Engineer: The target is an Hpt domain-containing protein from Acetobacteraceae: MIDSSLHRPRASGPSRTGLTTGTMALPPGLAKLCGEELLTRAPKLRSAIALQQREVAREHAHALKGMAANFGLKPLAEALAGLEAAAKQTDAPLDASMQAVEAEIPPALSALGMG

The starting nanobody is: EVQLVESGGGLVQPGGSLRLSCAASGRTISDLNMAWFRQAPGQEREFVAGIFGSGGRTLYADSVRGRFTNSRDNSKNTLYLQMNSLRAEDTAVYYCAAQPRDDFVLSIFLRKDLYWGQGTLVTVSS

The two are predicted to dock like this:
Amino acid sequence: MIDSSLHRPRASGPSRTGLTTGTMALPPGLAKLCGEELLTRAPKLRSAIALQQREVAREHAHALKGMAANFGLKPLAEALAGLEAAAKQTDAPLDASMQAVEAEIPPALSALGMG
Amino acid sequence: EVQLVESGGGLVQPGGSLRLSCAASGRTISDLNMAWFRQAPGQEREFVAGIFGSGGRTLYADSVRGRFTNSRDNSKNTLYLQMNSLRAEDTAVYYCAAQPRDDFVLSIFLRKDLYWGQGTLVTVSS
Repeated sequence: MIDSSLHRPRASGPSRTGLTTGTMALPPGLAKLCGEELLTRAPKLRSAIALQQREVAREHAHALKGMAANFGLKPLAEALAGLEAAAKQTDAPLDASMQAVEAEIPPALSALGMG
Repeated sequence: EVQLVESGGGLVQPGGSLRLSCAASGRTISDLNMAWFRQAPGQEREFVAGIFGSGGRTLYADSVRGRFTNSRDNSKNTLYLQMNSLRAEDTAVYYCAAQPRDDFVLSIFLRKDLYWGQGTLVTVSS
């Protein structure tokens, strides 16, 4: 959502009307399922960083940022945007950005009905 | 590349039942998140039911919960939607959609980057 929907017309029909994070008409259980995905994918992001797989880390950060933005989880989305941007730089350190992401996970899980 | 072919639509009376099928090819459905959507004339395509993740967690729209059952048969590489207690408002073209299992589930609800079938018409009328 973040990068691709920022560059795509909002009037492309399905995405605009099919998702309204502030006025959710989404099925019961979706927020919790997305919280479970956050729990599963955040350690994979940490592992990609530890293995110096910067493009893999960028891809995970990008996907998680999209989920966070669609649920209105702004601090998490911002932390993930910072990590994604750092991962695009050849040698930018990722540890501080990842720590910022991890700090925002508990509030995000609470907002998704997990906490 | 994934191809999806829906079948099983037709005319049915209120209170009746129908089972829709979505035959997948190109990938094993155990490697896909899959969902049913429907579109009535003049309305936007709306989510009906989905099966997600390796555990096969199912989600349903409130309007169909308790009446529709989503399932899959890996040996036939086919997704099913059993529709019971059908109502006139269930009249729509029903579409099968899929994404790779590793994609985020939310992408299905955004209708982004999905593989789509061509649809099968369900008419519920007296």

Analyst: Every structure and binding outcome here comes from computation, with nothing measured.

Engineer: Numbering each chain sequentially, evaluate p.Leu59Phe/p.Phe109Gly/p.Arg111Tyr: better, worse or equivalent? The binder's Leu59, in CDR2, touches target Pro27, Gly29 and Leu30. In CDR3, Phe109 meets target Pro27 and Leu30, and Arg111 meets Pro14.

Analyst: A worse binder, by prediction, with no reliable placement on the target. Glycine removes a hydrophobic ring and loosens the backbone, which may hurt, but three simultaneous replacements obscure the cause.

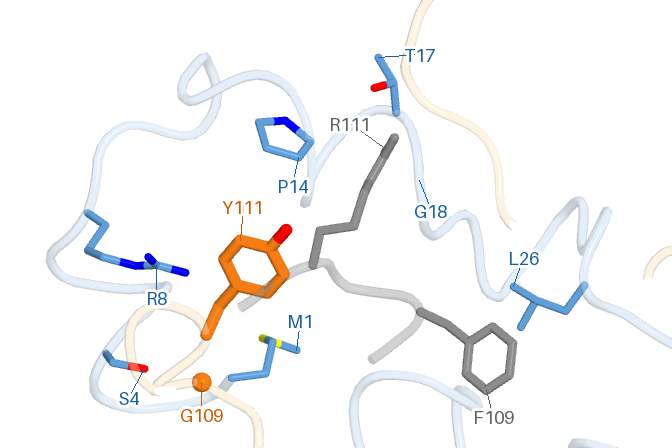
Binder p.Arg111Tyr/p.Phe109Gly overlaid on the earlier pose near target Pro14 and Leu26, with old side chains gray, new ones orange and target residues blue. The close-ups each come from a single predicted structure, whose polar contacts are dashed; the description keeps to bonds found in a majority of the models.

Engineer: What would you expect from p.Phe52Gln/p.Phe104Leu? Phe52 in CDR2 rests against target Leu33, and Phe104 in CDR3 against target Arg41, Ala63, Leu64 and Met67.

Analyst: Probably weaker binding. The modelled complex is too uncertain to assign contacts. Polar glutamine may be a poor partner for target Leu33, though its effect isn't isolated.

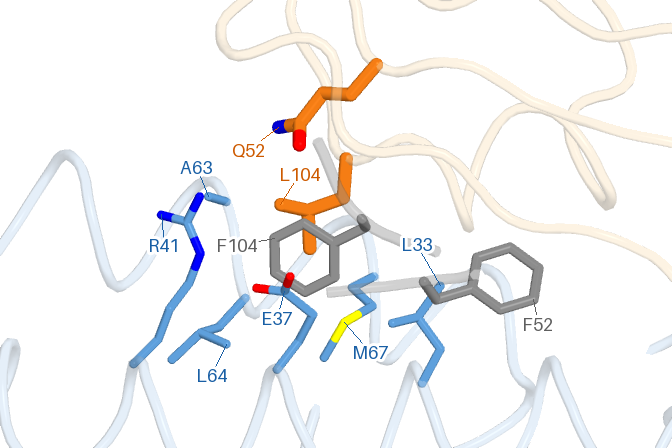
Binder p.Phe104Leu/p.Phe52Gln with target Leu33, Arg41, Leu64 and Met67.

Engineer: True or false: p.Leu59Asn/p.Arg111Leu changes binding very little. Leu59 covers the target's Pro27 to Leu30 stretch, and Arg111 touches target Pro14.

Analyst: False; predicted binding deteriorates, and no dependable arrangement emerges. Burying asparagine's amide against a largely nonpolar patch could be costly.

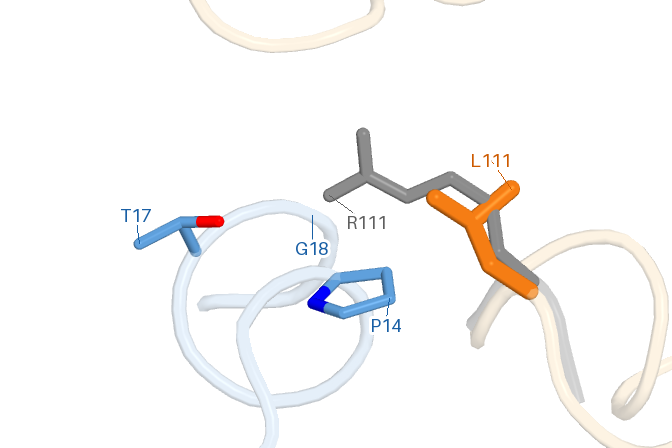
Binder p.Arg111Leu overlaid on the earlier pose near target Pro14 and Thr17.

Engineer: Is binding impaired by p.Phe52Tyr/p.Val105Tyr/p.Arg111Leu? Phe52 and Arg111 meet target Leu33 and Pro14 respectively. Val105 in CDR3 touches target Leu33 and Glu37, with a backbone hydrogen bond to the latter.

Analyst: Yes, impaired in the prediction, with the docking unresolved. Tyrosine is much larger than valine, and two tyrosines might crowd the space around target Leu33.

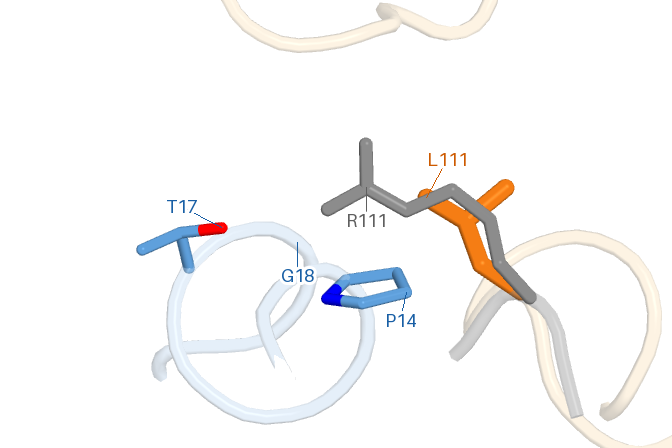
Binder p.Arg111Leu superposed on the earlier pose beside target Pro14 and Gly18.

Engineer: Evaluate p.Phe109Ile/p.Arg111Phe. Phe109 lies against target Pro27 and Leu30, and Arg111 against target Pro14.

Analyst: Predicted to be worse, without a trustworthy binding geometry. Isoleucine remains hydrophobic, but may not reproduce the flat face that an aromatic ring offers proline. The replacement at 111 could also contribute.

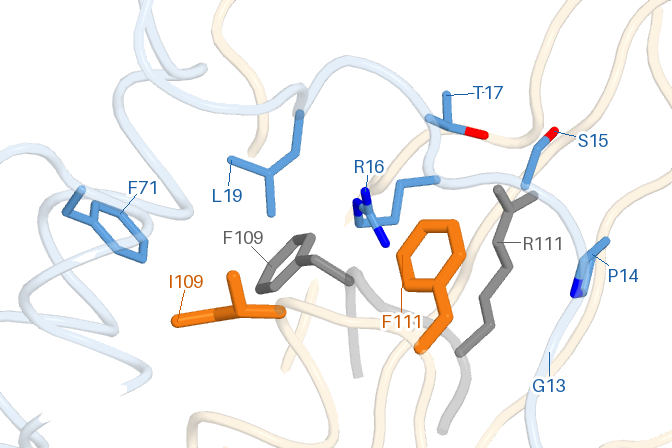
Binder p.Arg111Phe/p.Phe109Ile with target Pro14, Arg16 and Phe71.

Engineer: What should p.Leu59Val/p.Asp103Thr/p.Phe104His do to binding, if anything? Leu59 sits by target Pro27, Gly29 and Leu30. Asp103 in CDR3 makes a backbone hydrogen bond to target Arg41, and Phe104 touches target Arg41, Ala63, Leu64 and Met67.

Analyst: Probably weaken it; the prediction settles on no clear complex. Valine has less reach than leucine and histidine is more polar than phenylalanine, so two hydrophobic contacts may suffer together.

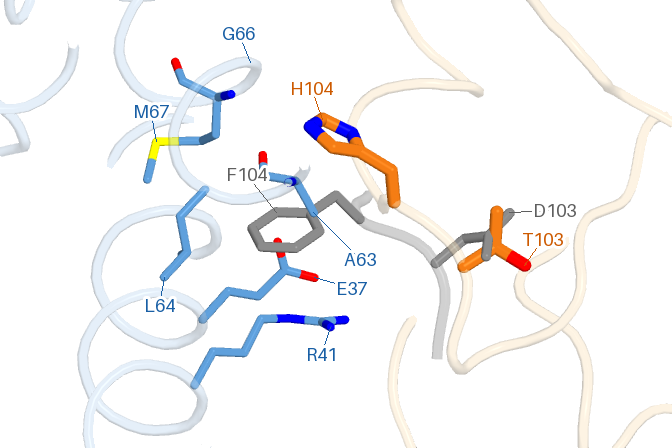
Binder p.Phe104His/p.Asp103Thr overlaid on the earlier pose near target Arg41, Leu64 and Met67.

Engineer: True or false: p.Leu59His/p.Phe104Leu makes little difference. Leu59 covers the patch around target Leu30, and Phe104 the one around target Leu64.

Analyst: False; computed binding deteriorates, and the placement is uncertain. Histidine may fit poorly where leucine sat. Every candidate altering Leu59 has lost so far, though always with other replacements.

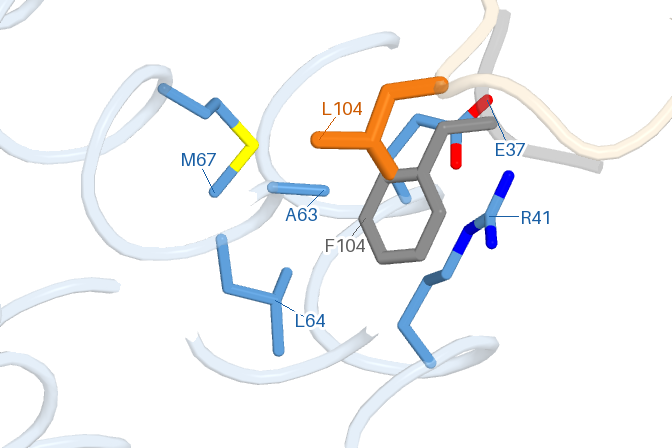
Binder p.Phe104Leu with target Glu37, Arg41, Ala63, Leu64 and Met67.

Engineer: Does p.Phe52Leu/p.Arg111Asp impair binding? The original residues touch target Leu33 and Pro14 respectively.

Analyst: Yes, it is predicted to, and no contacts can be trusted. The smaller leucine might cover target Leu33 less well, or the charge reversal at 111 might be responsible. The starting design remains the parent sequence.

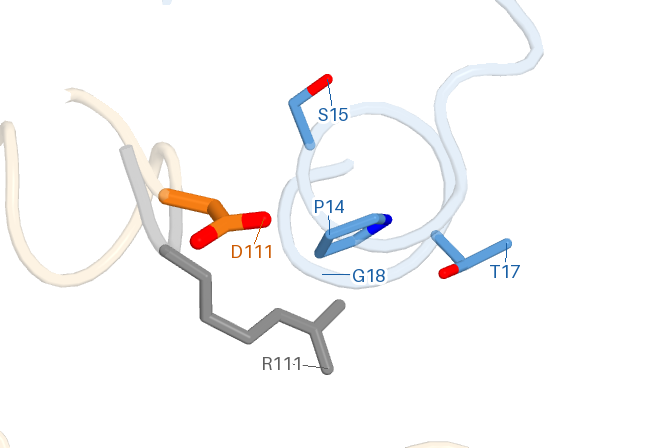
Binder p.Arg111Asp superposed on the earlier pose near target Pro14 and Ser15.

Engineer: Evaluate p.Phe104Leu/p.Arg111Leu. Phe104 contacts target Arg41, Ala63, Leu64 and Met67, while Arg111 contacts target Pro14.

Analyst: A far better binder, by prediction, and it becomes the parent sequence. Leu104 nestles against target Glu37, Arg41 and Ala63, and Leu111 meets target Arg16. Leucine at 104 may fit more easily between the helices, touching the nonpolar stems of the charged residues. Both replacements appeared in losing candidates, so either they need each other or their earlier companions masked a benefit.

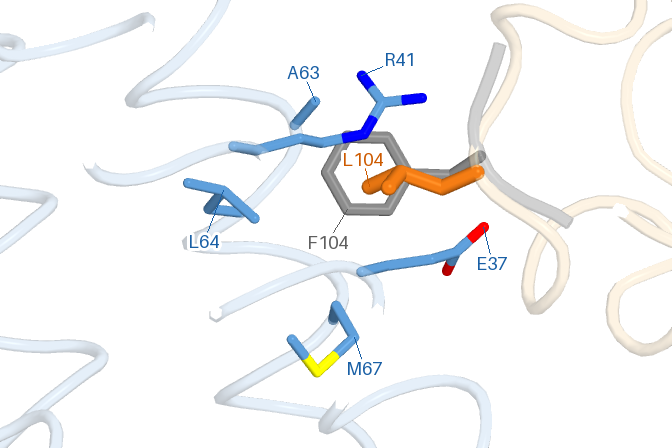
Binder p.Phe104Leu among target Glu37, Arg41, Ala63 and Leu64.

Engineer: What do you expect from p.Leu59Tyr/p.Leu114Ile? Leu59 still touches target Pro27, Gly29 and Leu30; Leu114 in CDR3 has no consistent target contact.

Analyst: Probably much weaker binding, with no credible docked structure. Taken with phenylalanine, asparagine, valine and histidine, this suggests that position 59 needs leucine's shape as well as its hydrophobicity. An effect of Ile114 on the loop remains possible.

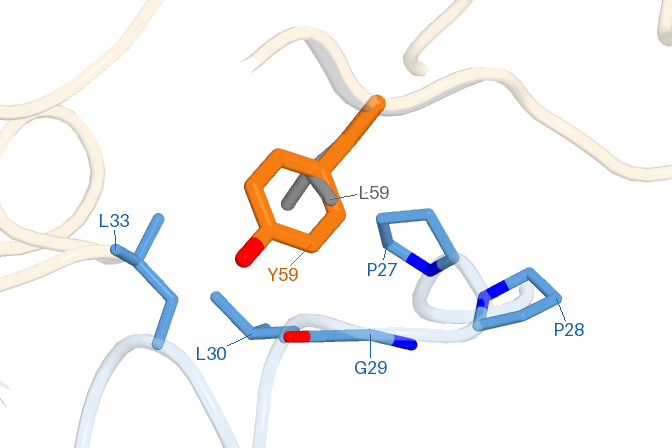
Binder p.Leu59Tyr overlaid on the earlier pose beside target Pro27, Gly29 and Leu30.

Engineer: True or false: p.Arg57Thr/p.Leu111Gly leaves binding about the same. Arg57 in CDR2 forms a salt bridge with target Glu36, and Leu111 leans on target Arg16.

Analyst: False; modelled binding deteriorates. The binder shifts, Thr57 touches target Leu33, and Gly111 only grazes target Ser12. Losing the charge pair and the leucine side chain could each cost something.

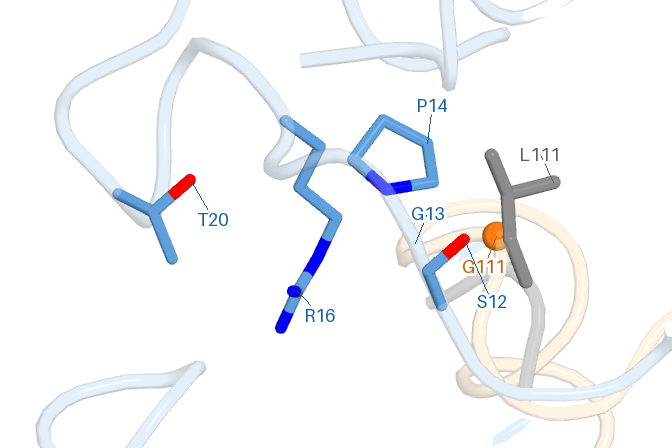
Binder p.Leu111Gly with target Ser12, Pro14 and Arg16.

Engineer: Is binding impaired by p.Leu104Glu/p.Leu111Ile? Leu104 touches target Glu37, Arg41 and Ala63, and Leu111 touches target Arg16.

Analyst: Yes, severely in the prediction, which cannot place the binder reliably. Glutamate might seem a partner for target Arg41, but it would also bring negative charge near target Glu37 and a hydrophobic patch. That seems a likelier cause than the isoleucine.

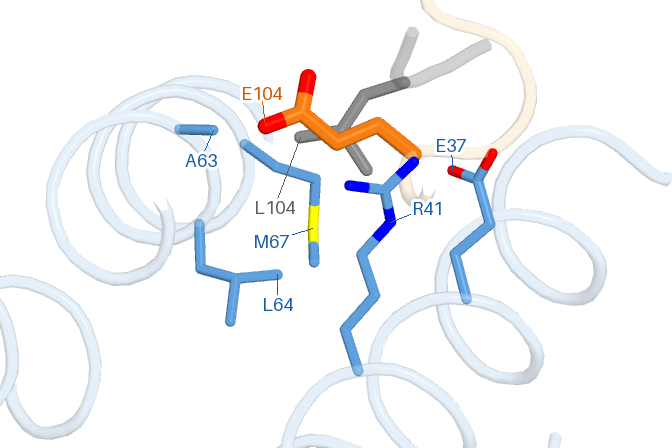
Binder p.Leu104Glu superposed on the earlier pose near target Glu37, Arg41 and Leu64.

Engineer: Evaluate p.Asn33His/p.Arg101Asn/p.Asp102Glu. The binder's Asn33 in CDR1 and Arg101 in CDR3 make no lasting target contact, while Asp102 has a backbone hydrogen bond to target Arg41.

Analyst: Predicted to be better, so all three carry forward. The pose moves, Asn101 gains a backbone hydrogen bond to target Arg41, and Glu102 keeps the existing one. Binder His33 brushes target Glu37, and Leu59 now also reaches target Leu33. The loop may wrap Arg41 better, although no single replacement can take the credit.

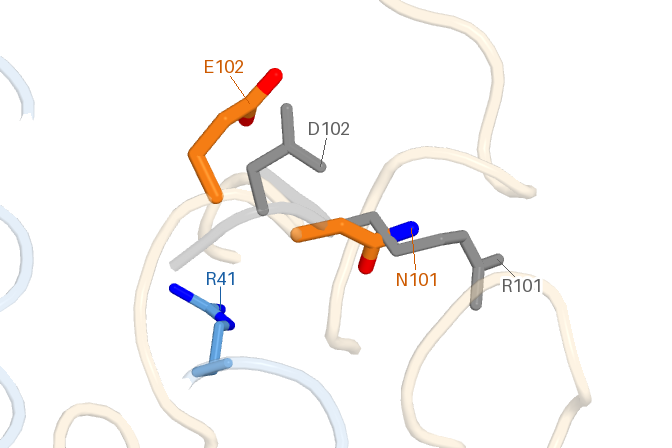
Binder p.Asp102Glu/p.Arg101Asn with target Arg41.

Engineer: How would p.Leu104Phe/p.Leu106Phe/p.Leu110Gly affect binding? In CDR3, Leu104 now touches target Glu37, Arg41, Ala63 and Leu64. Leu106 meets target Met67, Asn70 and Phe71, and Leu110 meets target Asn70.

Analyst: Probably weaken it greatly, and the predicted arrangement becomes unreliable. Two larger rings may overfill the space along the target helices, while glycine removes the side chain covering Asn70.

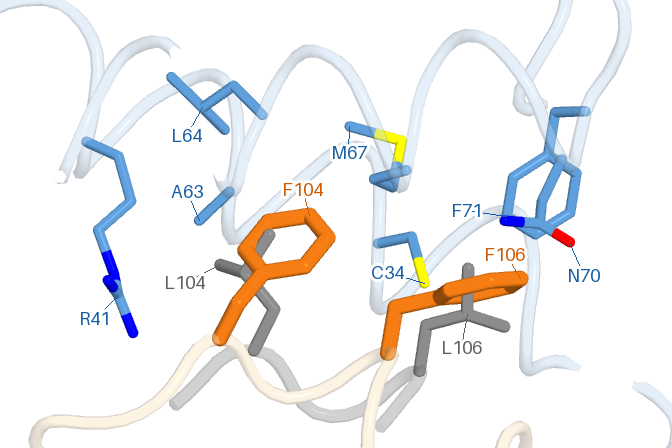
Binder p.Leu104Phe/p.Leu106Phe overlaid on the earlier pose near target Leu64, Met67 and Phe71.

Engineer: True or false: p.Leu106Gln/p.Leu111Val/p.Asp113Ile hardly changes binding. Leu106 lies against target Met67, Asn70 and Phe71. In this parent sequence, neither Leu111 nor Asp113, also in CDR3, holds a regular target contact.

Analyst: False; predicted binding deteriorates sharply, leaving no well-defined complex. Glutamine is the natural suspect, since it puts a polar group against the target's methionine and phenylalanine, but the other two could disturb the loop.

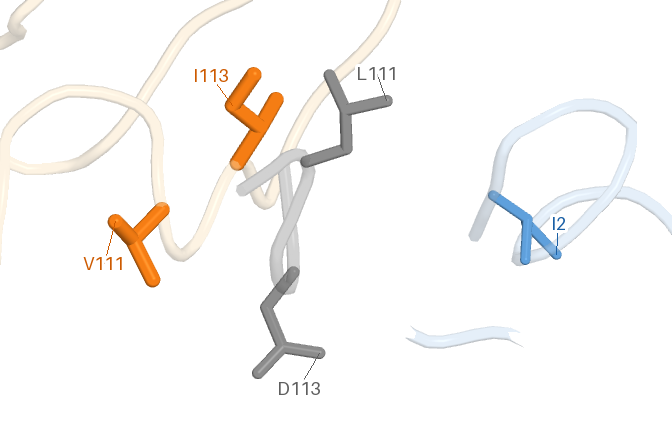
Binder p.Leu111Val/p.Asp113Ile superposed on the earlier pose, with target Ile2.

Engineer: Is binding impaired by p.Gly55Arg/p.Asp103Arg? Gly55 in CDR2 has no persistent target contact, and Asp103 makes a backbone hydrogen bond to target Arg41.

Analyst: Not at all; predicted binding is enhanced, and this is the new parent sequence. The binder repositions, Arg103 keeps the hydrogen bond, and Arg55 finds no stable partner. A backbone bond can survive a charge reversal, but these contacts don't explain the gain.

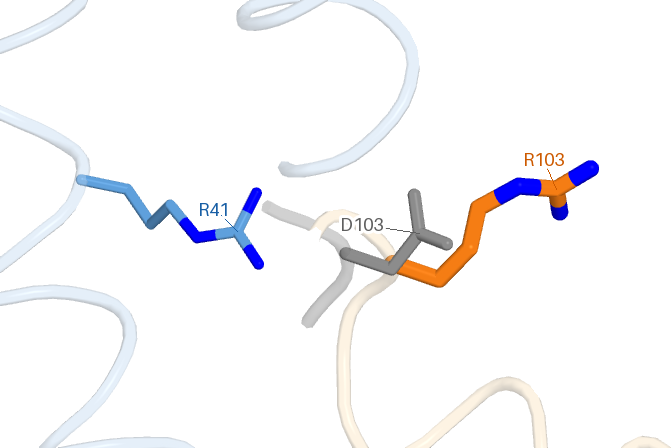
Binder p.Asp103Arg with target Arg41.

Engineer: Evaluate p.Glu102Gly/p.Leu111Gly. Glu102 has its backbone hydrogen bond to target Arg41, and Leu111 now rests against target Thr21.

Analyst: A worse binder in the prediction, with an altered pose. Gly102 retains the bond, whereas Gly111 makes only glancing contact with target Leu6. Two glycines may leave CDR3 too flexible, besides giving up the leucine's contact.

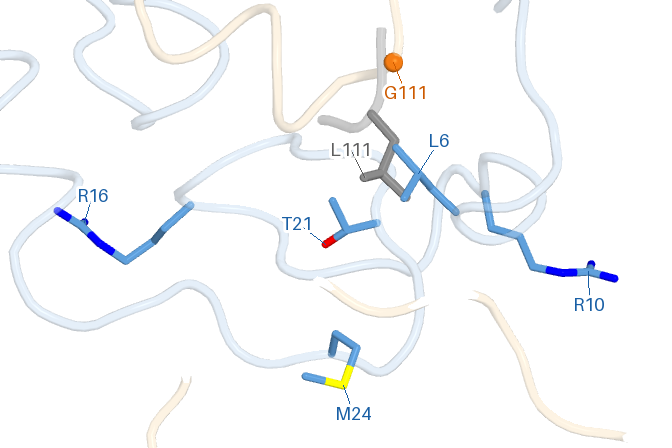
Binder p.Leu111Gly with target Leu6, Arg16 and Thr21.

Engineer: What would p.Leu104Phe/p.Leu110Thr do to binding strength? Leu104 touches target Glu37, Arg41, Ala63 and Leu64, and Leu110 touches target Asn70.

Analyst: Probably reduce it greatly. The modelled binder shifts, with Phe104 against target Cys34, Glu37, Arg41, Leu64 and Met67, while Thr110 loses steady contact. The ring may push the loop out of position despite its broad contact. However, both candidates restoring Phe104 also replace Leu110, so the causes remain entangled.

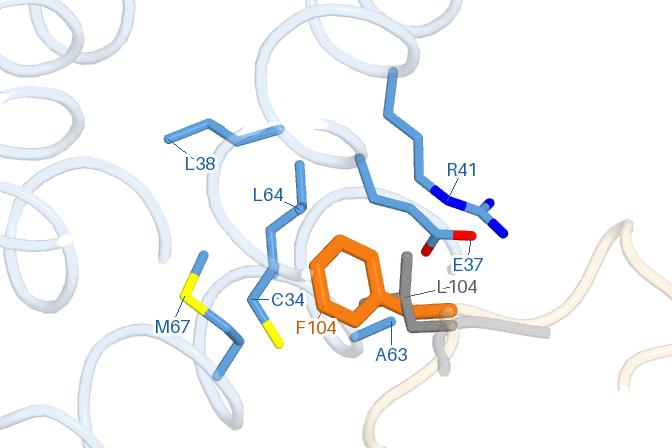
Binder p.Leu104Phe with target Cys34, Glu37, Arg41, Leu64 and Met67.

Engineer: Which design is best overall?

Analyst: The one carrying p.Asn33His/p.Gly55Arg/p.Arg101Asn/p.Asp102Glu/p.Asp103Arg/p.Phe104Leu/p.Arg111Leu. It has a confidently modelled interface and is predicted to bind far better than the start.

Its sequence is: EVQLVESGGGLVQPGGSLRLSCAASGRTISDLHMAWFRQAPGQEREFVAGIFGSRGRTLYADSVRGRFTNSRDNSKNTLYLQMNSLRAEDTAVYYCAAQPNERLVLSIFLLKDLYWGQGTLVTVSS

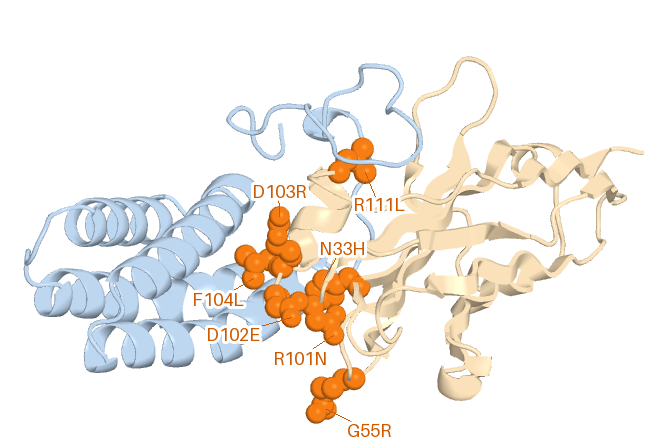
The whole final complex, with the target pale blue, the binder pale orange and side chains differing from the start as orange spheres.

Engineer: What does this target want from a binder?

Analyst: The predictions favor hydrophobic side chains of the right shape across its Met24 to Leu33 stretch. Binder Phe37 and Phe47 cover target Met24 and Pro27, while Phe52, Leu59 and Phe109 between them cover Leu26, Pro27, Leu30 and Leu33. Binder Arg57 supplies a positive partner for target Glu36.

Along the helices, they favor aliphatic residues in CDR3: Leu104 by target Arg41, Ala63 and Leu64, Val105 by Leu33 and Glu37, Leu106 by Met67 and Phe71, and Leu110 by Asn70. Binder positions 101 to 103 hold target Arg41 through backbone hydrogen bonds, so loop shape may matter more there than charge. Leucine is favored at 111, though its partner varies.

The predictions argue against polar residues or extra bulk at 59 and 104 to 106, against replacing Phe52 or Phe109, and against glycines in these CDR3 contacts. Since every candidate combines replacements, each preference at a single position remains an inference.